The target was holo-[acyl-carrier-protein] synthase, with this sequence: MKVIGIGIDVVEVDRIKSSVEEFSERFLNRVFTKSEQEYCHKQKMPELHLAARFAAKEAVAKAFGTGIGTELGWLDMEILRKESGEPEVQLRGDAKEYARQRRVKQIMVSLTHAKQYAAANAVILGT

The starting nanobody, numbered sequentially along its chain, was: QVQLQESGGGLVQAGGSLRLSCAASGNAFYLLLIGWYRQAPGKEREFVAAIFFDGDTEYADSVKGRFTISRDNAKNTVYLQMNSLKPEDTAVYYCASLLKEYWGQGTQVTVSS

Backbone model:
């Protein structure tokens, strides 16, 4: 098992908030799954949790070395919480197949947020 | 990082047309949304039009029917076709990336009466 890649991203929470205000469901539905939106909207300050997931998806894409695009789309990644509270990345569709082709065995993420910023990192392990 | 470069501005008579271009370099093409904004003298910057990665578009009411936004994914370029221009359209036009994190330098559009 070896590190295939590492990624990090930082997002200003106010930019996420502004995008939601300006584009509403058109922004949300293209970036976040329904489950992600439901989880985040249950939180006291949804924009913090949305920003953290945005940063997580960016970090994963950077760890793959591709950025978000045809191999890894916004909705091909879902940021979940394990029962422990730990964040988990689930890949779907074309991204799942792409990860298999890259011999990815595990994707690890960590998320955090403060009042103004959210950040995430990702480590991709494989063979 | 992402760099955005506007072009196509200039002086045009009322009723005329201009086509603005926003060329993206770096990793900009994976950006979800590219938008055009404008700022007239003494006014705040305002939304004009946006195009999402999937080709869906959105327009400010003041430009609907006159402006058309489009993208050429092969060239990493977004276009704003501006028809039936009015003096009120006079402004510096900026393109911006997703979350307005990256901006171009702006291109001046002046519409004379």
């Amino acid at each position: 098992m070896k590190v295939i890649g590492i990624g990090i991203d930082v997002v200003e929470v106010d930019r996420i908030k502004s995008s939601v205000e300006e584009f509403s469901e058109r922004f949300l539905n293209r970036v976040f799954t329904k489950s992600e939106q439901e989880y985040c909207h249950k939180q006291k300050m949804p924009e913090l949790h949305l920003a953290a997931r945005f940063a997580a998806k960016e970090a994963v894409a950077k760890a793959f070395g591709t950025g978000i695009g045809t191999e890894l789309g916004w909705l091909d990644m879902e940021i979940l919480r394990k029962e422990s509270g730990e964040p988990e990345v689930q890949l779907r569709g074309d991204a799942k197949e792409y990860a298999r082709q890259r011999r990815v065995k595990q994707i690890m993420v960590s998320l955090t947020h403060a009042k103004q910023y959210a950040a995430a990192n990702a480590v991709i392990l494989g063979t | 990082q992402v760099q955005l470069q506007e072009s196509g501005g200039g002086l045009v008579q009322a009723g005329g047309s201009l086509r603005l271009s926003c060329a993206a370099s770096g990793n900009a093409f994976y950006l979800l949304l590219i938008g055009w904004y404008r700022q007239a003298p003494g006014k705040e910057r305002e939304f004009v039009a946006a195009i999402f990665f999937d080709g869906d578009t959105e327009y400010a009411d003041s430009v609907k029917g006159r402006f058309t936004i489009s993208r050429d994914n092969a060239k990493n370029t977004v276009y704003l076709q501006m028809n039936s221009l009015k003096p009120e359209d006079t402004a510096v036009y900026y393109c911006a990336s997703l979350l307005k994190e990256y901006w171009g330098q702006g291109t001046q559009v002046t519409v004379s009466s």

No experiment stands behind any structure or binding outcome here; all are computed predictions.

The first mutant was L98Y/L99R, in CDR3. Both leucines rested against the target's Phe27 and Phe54, and Leu99 also met Ile16 and hydrogen-bonded through its backbone to Arg15. When this mutant was assessed, its predicted binding was far weaker than that of the starting design, which remained the current lead. It could not be placed reliably on the target. A charged arginine probably suited that hydrophobic patch poorly, especially near the target's Arg15, though the bulkier tyrosine may have contributed.

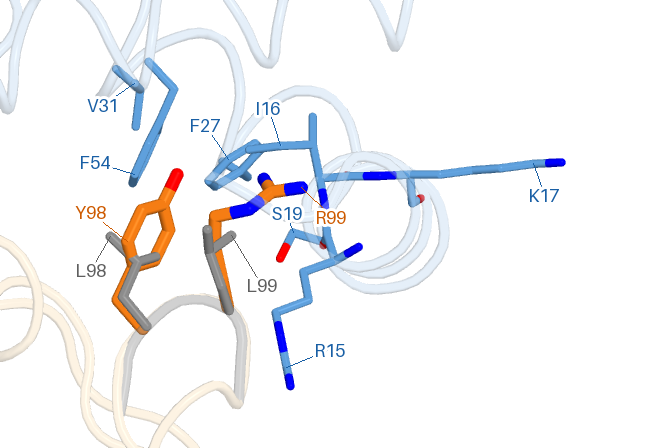
L98Y/L99R is laid onto the earlier design's pose near Arg15, Ile16, Phe27 and Phe54, with old side chains gray, new ones orange and target residues blue. Here and below, any dashes link polar atoms that lie close in one sampled model; the discussion ignores those that don't recur across predictions.

Next came E58Y, in CDR2, where the glutamate lay against the target's Phe23 and formed a salt bridge with Arg26. Against the target, this mutant was predicted to perform better, and it became the current lead. Tyr58 touched the target's Glu22 and Phe23, while CDR3 lost some contacts and gained others. An aromatic ring beside Phe23 was apparently worth more than the salt bridge.

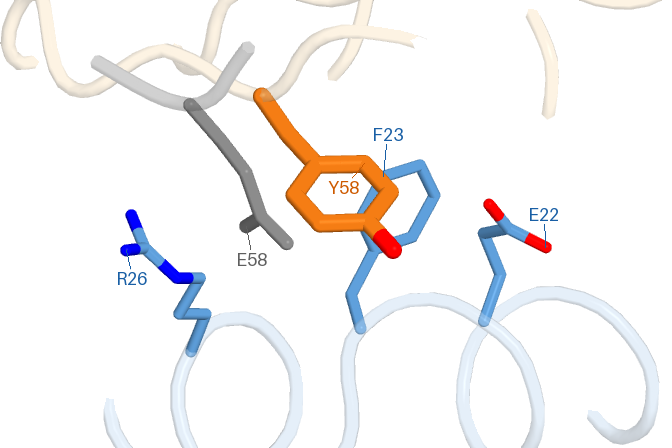
E58Y is shown with the target's Glu22, Phe23 and Arg26.

L32I/L33Y changed two neighbors in CDR1. Leu32 sat against the target's Phe27, Val31 and Trp74, and Leu33 against Phe23. Compared with the current lead, the computed binding was stronger, so both substitutions were carried forward. Ile32 kept the leucine's partners and also reached the target's Phe54, while Tyr33 stayed on Phe23 and added a hydrogen bond to Ser19. Better hydrophobic fit, the new polar contact or both could have explained the gain.

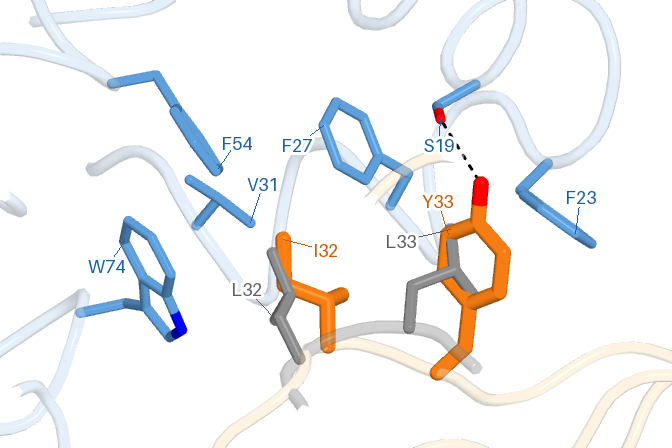
L32I/L33Y is shown with the target's Ser19, Phe23, Phe27, Val31, Phe54 and Trp74.

I32W then replaced the isoleucine that nestled among the target's Phe27, Val31, Phe54 and Trp74. What happened to predicted binding was that it fell steeply. The tryptophan touched Arg30, Val31 and Trp74 but neither phenylalanine, and the binder's Tyr33 lost its bond to Ser19. The indole was probably too large for a recess that had accepted leucine and isoleucine.

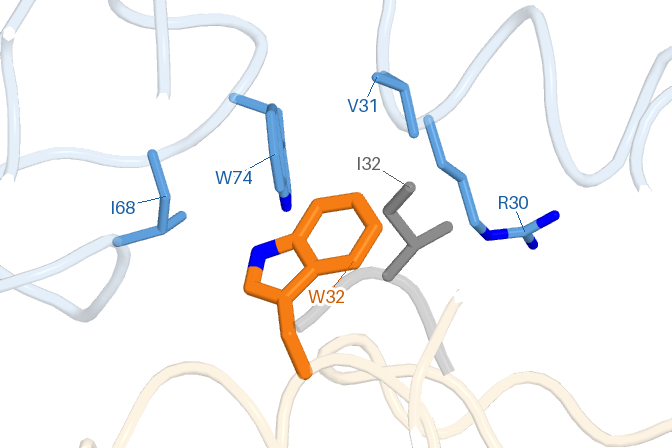
I32W is shown near the target's Arg30, Val31, Ile68 and Trp74, with the old binder laid onto the new pose.

Y58W returned to CDR2, where the current lead's tyrosine now lay against the target's Phe23 and Arg26. Once it was introduced, the modelled interaction weakened greatly. Trp58 had the same partners, but the binder's Ile32 came away from Phe27, Val31 and Phe54. The larger ring may have changed how the nanobody sat, at the expense of CDR1.

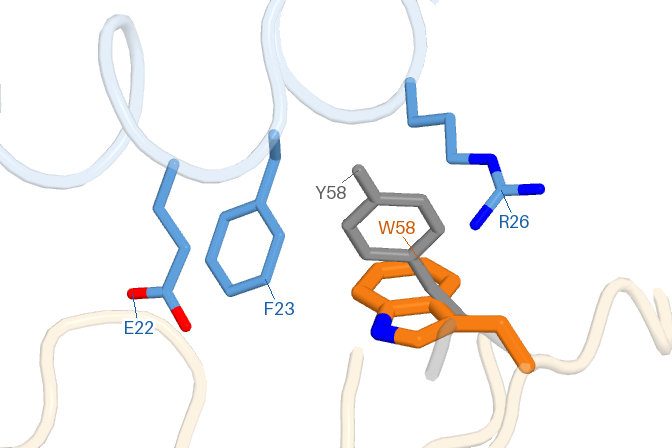
Y58W is shown beside the target's Glu22, Phe23 and Arg26.

L99N altered the CDR3 leucine that contacted the target's Arg15, Ile16, Ser19, Phe27 and Phe54. Computationally, this mutant bound far less favorably than the current lead, and no dependable binding arrangement emerged. Asparagine is close to leucine in size, so polarity was the likely problem: an amide is costly to bury without hydrogen-bond partners. That reading also fitted the earlier mutant with arginine here.

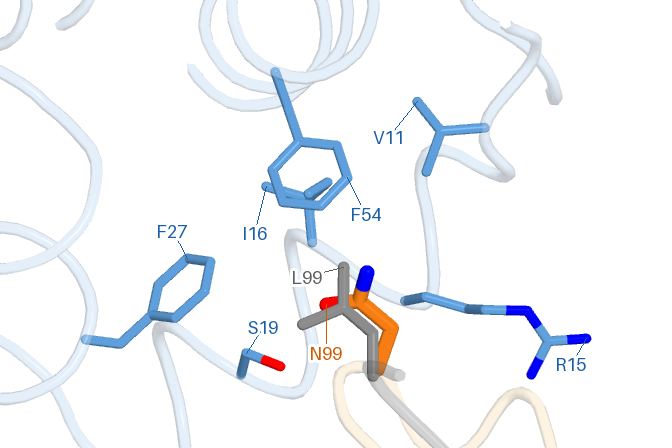
L99N is laid onto the earlier design's pose, near the target's Arg15, Ile16, Ser19, Phe27 and Phe54.

Y30G/E101L combined substitutions in two loops. Tyr30, in CDR1, touched the target's Ile68, and Glu101, in CDR3, touched Arg15. On assessment, predicted binding was weaker than the current lead's. Gly30 only grazed Ile68 and Trp74, Leu101 only grazed Glu12 and Arg15, and the binder's Leu99 lost Phe27. Removing the ring and loosening CDR1 may have been costly, but the two effects could not be separated.

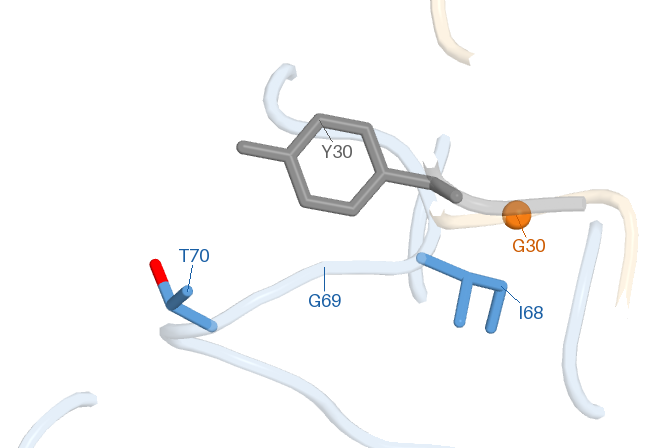
Y30G is shown with the target's Ile68, Gly69 and Thr70.

F53R replaced a CDR2 phenylalanine that leaned on the target's Arg30. Against the target, the mutant performed worse than the current lead in the prediction. Arg53 found no lasting partner. An aromatic ring can lie comfortably along an arginine side chain, whereas another positive charge was probably unwelcome there.

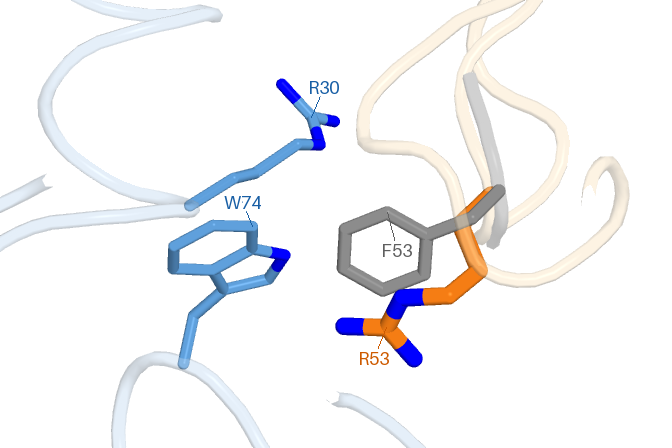
F53R is shown near the target's Arg30 and Trp74.

F52W moved one position along CDR2, to a phenylalanine set among the target's Phe23, Arg26 and Arg30. Relative to the current lead, the computed binding was much weaker. Trp52 kept those partners and added Phe27, but the nanobody shifted: its Ile32 lost Phe27 and Val31, and its Tyr33 lost the bond to Ser19. The extra bulk seemed to gain a local contact by disturbing the fit elsewhere.

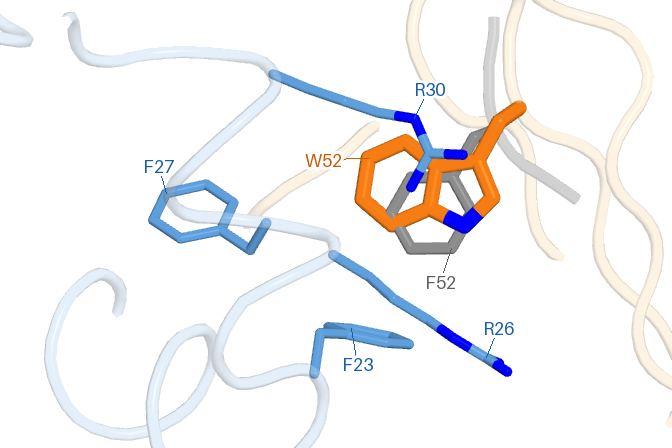
F52W is shown with the target's Phe23, Arg26, Phe27 and Arg30.

In Y33E/D56R, the starting points were Tyr33, which bonded to the target's Ser19 and touched Phe23, and Asp56 in CDR2, which formed salt bridges with Arg26 and Arg30. Predicted binding went down sharply, and the position of the nanobody became uncertain. Either substitution could have been responsible, since one put a positive charge opposite the target's arginines and the other put an acid beside Phe23.

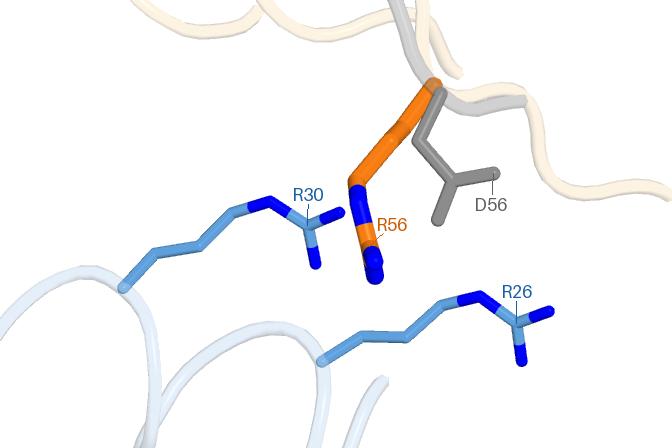
D56R is laid onto the earlier design's pose, with the target's Arg26 and Arg30.

Y33L/Y58D exchanged both tyrosines that touched the target's Phe23; Tyr33 also bonded to Ser19, and Tyr58 also met Arg26. With these substitutions in place, the modelled interaction weakened severely. Leu33 kept Phe23 but could not bond to Ser19, and the binder's Ile32 lost Phe27 and Phe54. Asp58 stayed against Phe23 and Arg26 and restored a salt bridge to the latter, which apparently did not make up for losing the tyrosines.

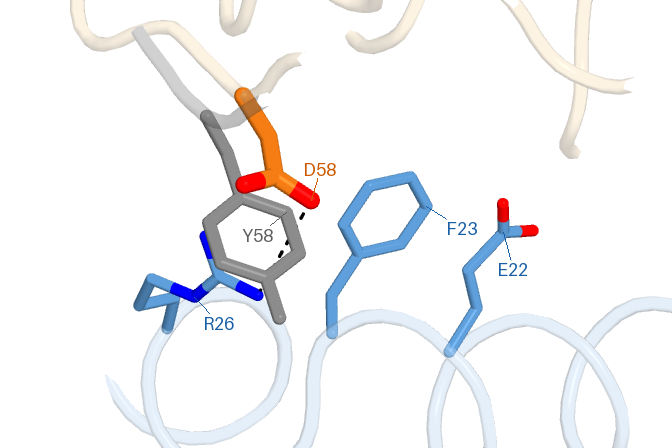
Y58D is shown with the target's Glu22, Phe23 and Arg26.

Y30L/T57A involved Tyr30, still against the target's Ile68, and Thr57 in CDR2, which only brushed Arg26. Computationally, this mutant bound unfavorably compared with the current lead. Ala57 brushed Arg26 much as threonine had, while Leu30 held no consistent contact. That made the missing tyrosine the likelier cause, although neither substitution was tried alone.

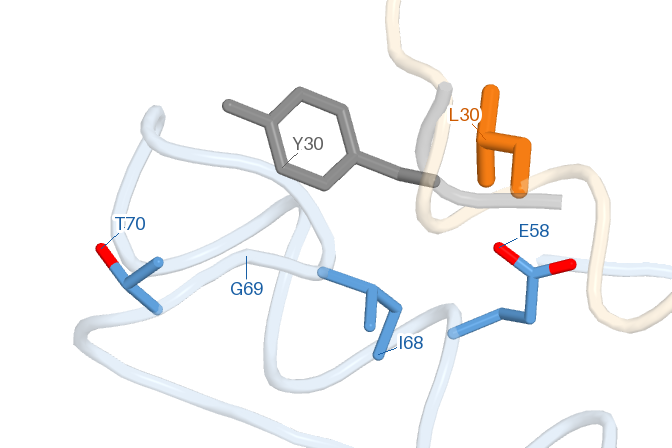
Y30L is shown near the target's Glu58, Ile68, Gly69 and Thr70.

F52L revisited the phenylalanine amid the target's Phe23, Arg26 and Arg30. The binding predicted for this mutant was far weaker than the current lead's, and the model could not settle on a placement. Leucine is hydrophobic but lacks a flat aromatic face. Taken with the tryptophan result, this suggested that the site needed both a ring and the right size.

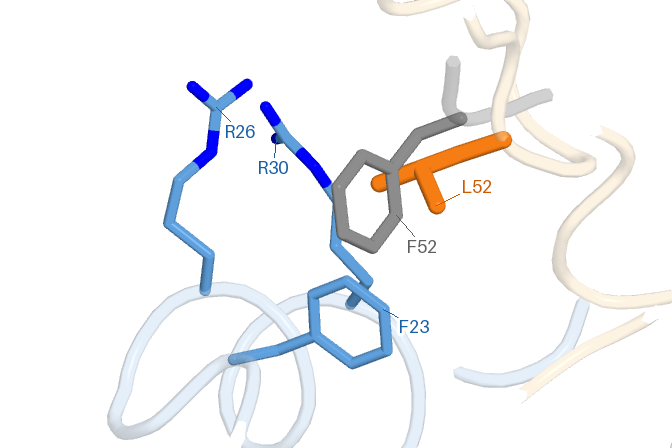
F52L is shown with the target's Phe23, Arg26 and Arg30.

F53W/E101L changed Phe53, which rested on the target's Arg30, and Glu101, which rested on Arg15. Against the target, this mutant was computed to perform better, and it took over as the current lead. Trp53 made only glancing contact with Arg30, and Leu101 lay against Arg15. Backbone hydrogen bonds appeared from the binder's Tyr30 to the target's Trp74 and from Leu99 to Arg15, so the benefit may have come from how the loops settled. Neither substitution could claim it alone, and E101L had earlier been part of a mutant predicted to bind more weakly.

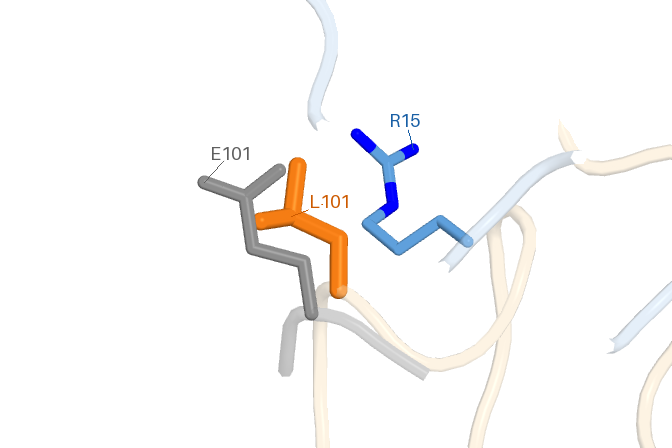
E101L is shown with the target's Arg15.

F52Q/L101Y replaced Phe52, among the target's Phe23, Arg26 and Arg30, together with the newly adopted Leu101, beside Arg15. Versus the current lead, predicted binding was much weaker, with no trustworthy model of the complex. Losing the ring at position 52 was a plausible cause, given the leucine result there, but Tyr101 may have added to it.

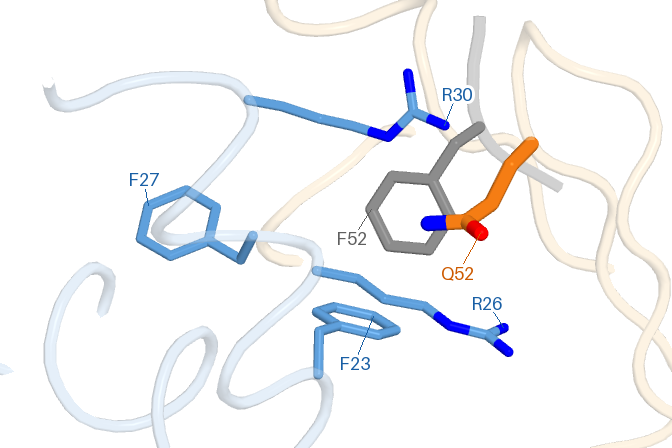
F52Q is shown with the target's Phe23, Arg26, Phe27 and Arg30.

L101G removed the side chain that lay along the target's Arg15. What happened to the computed binding was that it dropped a long way. Gly101 scarcely reached Arg15. Some contacts appeared elsewhere, but in CDR1, Phe29 lost a backbone hydrogen bond to the target's Trp74, and Tyr30 lost its hydrogen bond and side-chain contact with the target's Glu58. A more flexible CDR3 may have let the whole nanobody sit differently.

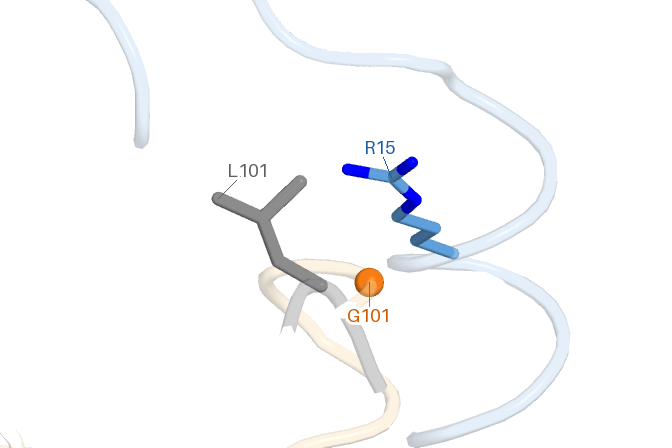
L101G is shown beside the target's Arg15.

Y30P/L101I altered Leu101, against the target's Arg15, and Tyr30, which now touched the target's Glu58, Ile68 and Trp74 and hydrogen-bonded to Glu58 and Trp74. Once these substitutions were introduced, the predicted interaction weakened drastically. Ile101 still met Arg15, but Pro30 only skimmed Ile68, and backbone bonds from the binder's Phe29 to Trp74 and Leu98 to Arg15 disappeared. Proline lacks both tyrosine's hydroxyl and a backbone NH, making it the stronger suspect, though isoleucine's branching could also have mattered.

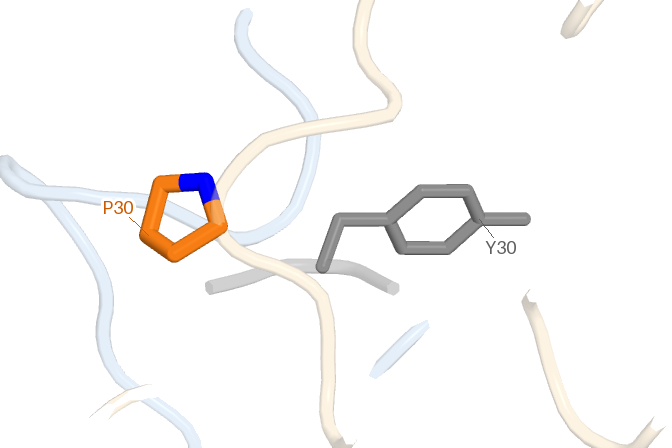
Y30P is shown with the old binder laid onto the new pose, and no target residue is near enough to be drawn.

The best design overall was therefore L32I/L33Y/F53W/E58Y/E101L, with a confidently modelled interface and predicted binding far better than at the start. Its sequence was: QVQLQESGGGLVQAGGSLRLSCAASGNAFYLIYIGWYRQAPGKEREFVAAIFWDGDTYYADSVKGRFTISRDNAKNTVYLQMNSLKPEDTAVYYCASLLKLYWGQGTQVTVSS

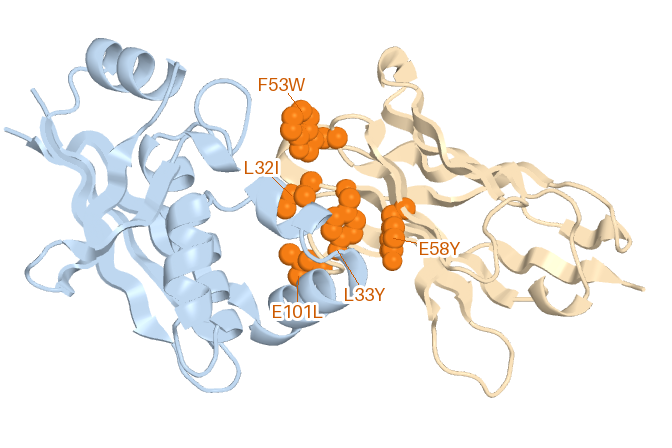
The final complex is shown with the target pale blue, the binder pale orange and the side chains that differ from the start as orange spheres.

So what did this target want? The predictions favored hydrophobic side chains of well-matched size. The target's Phe23 was surrounded by the binder's Tyr33, Phe47, Ala50, Phe52 and Tyr58, with phenylalanine preferred at 52 and tyrosine at 58. The patch formed by the target's Phe27, Val31, Phe54 and Trp74 suited aliphatic residues, with Ile32 across it and Leu99 on its phenylalanines. Tyr30 covered the target's Ile68 and Trp74, and Leu101 lay along Arg15 amid CDR3 backbone hydrogen bonds.

Around that core, the favored design kept Asp54 and Asp56 opposite the target's Arg30, with Asp56 also reaching Arg26. Tyr37 and Lys100 met the target's Glu22, and Tyr33 and Tyr30 hydrogen-bonded to its Ser19 and Glu58, respectively, though none of these bonds was tested in isolation.

The predictions argued against tryptophan at binder positions 32, 52 and 58, loss of the ring at 52, a polar residue at 99, arginine at 53 and glycine at 101. Less certainly, because those substitutions came in pairs, they also argued against replacing Tyr30 or Tyr33 and against reversing the charge at 56.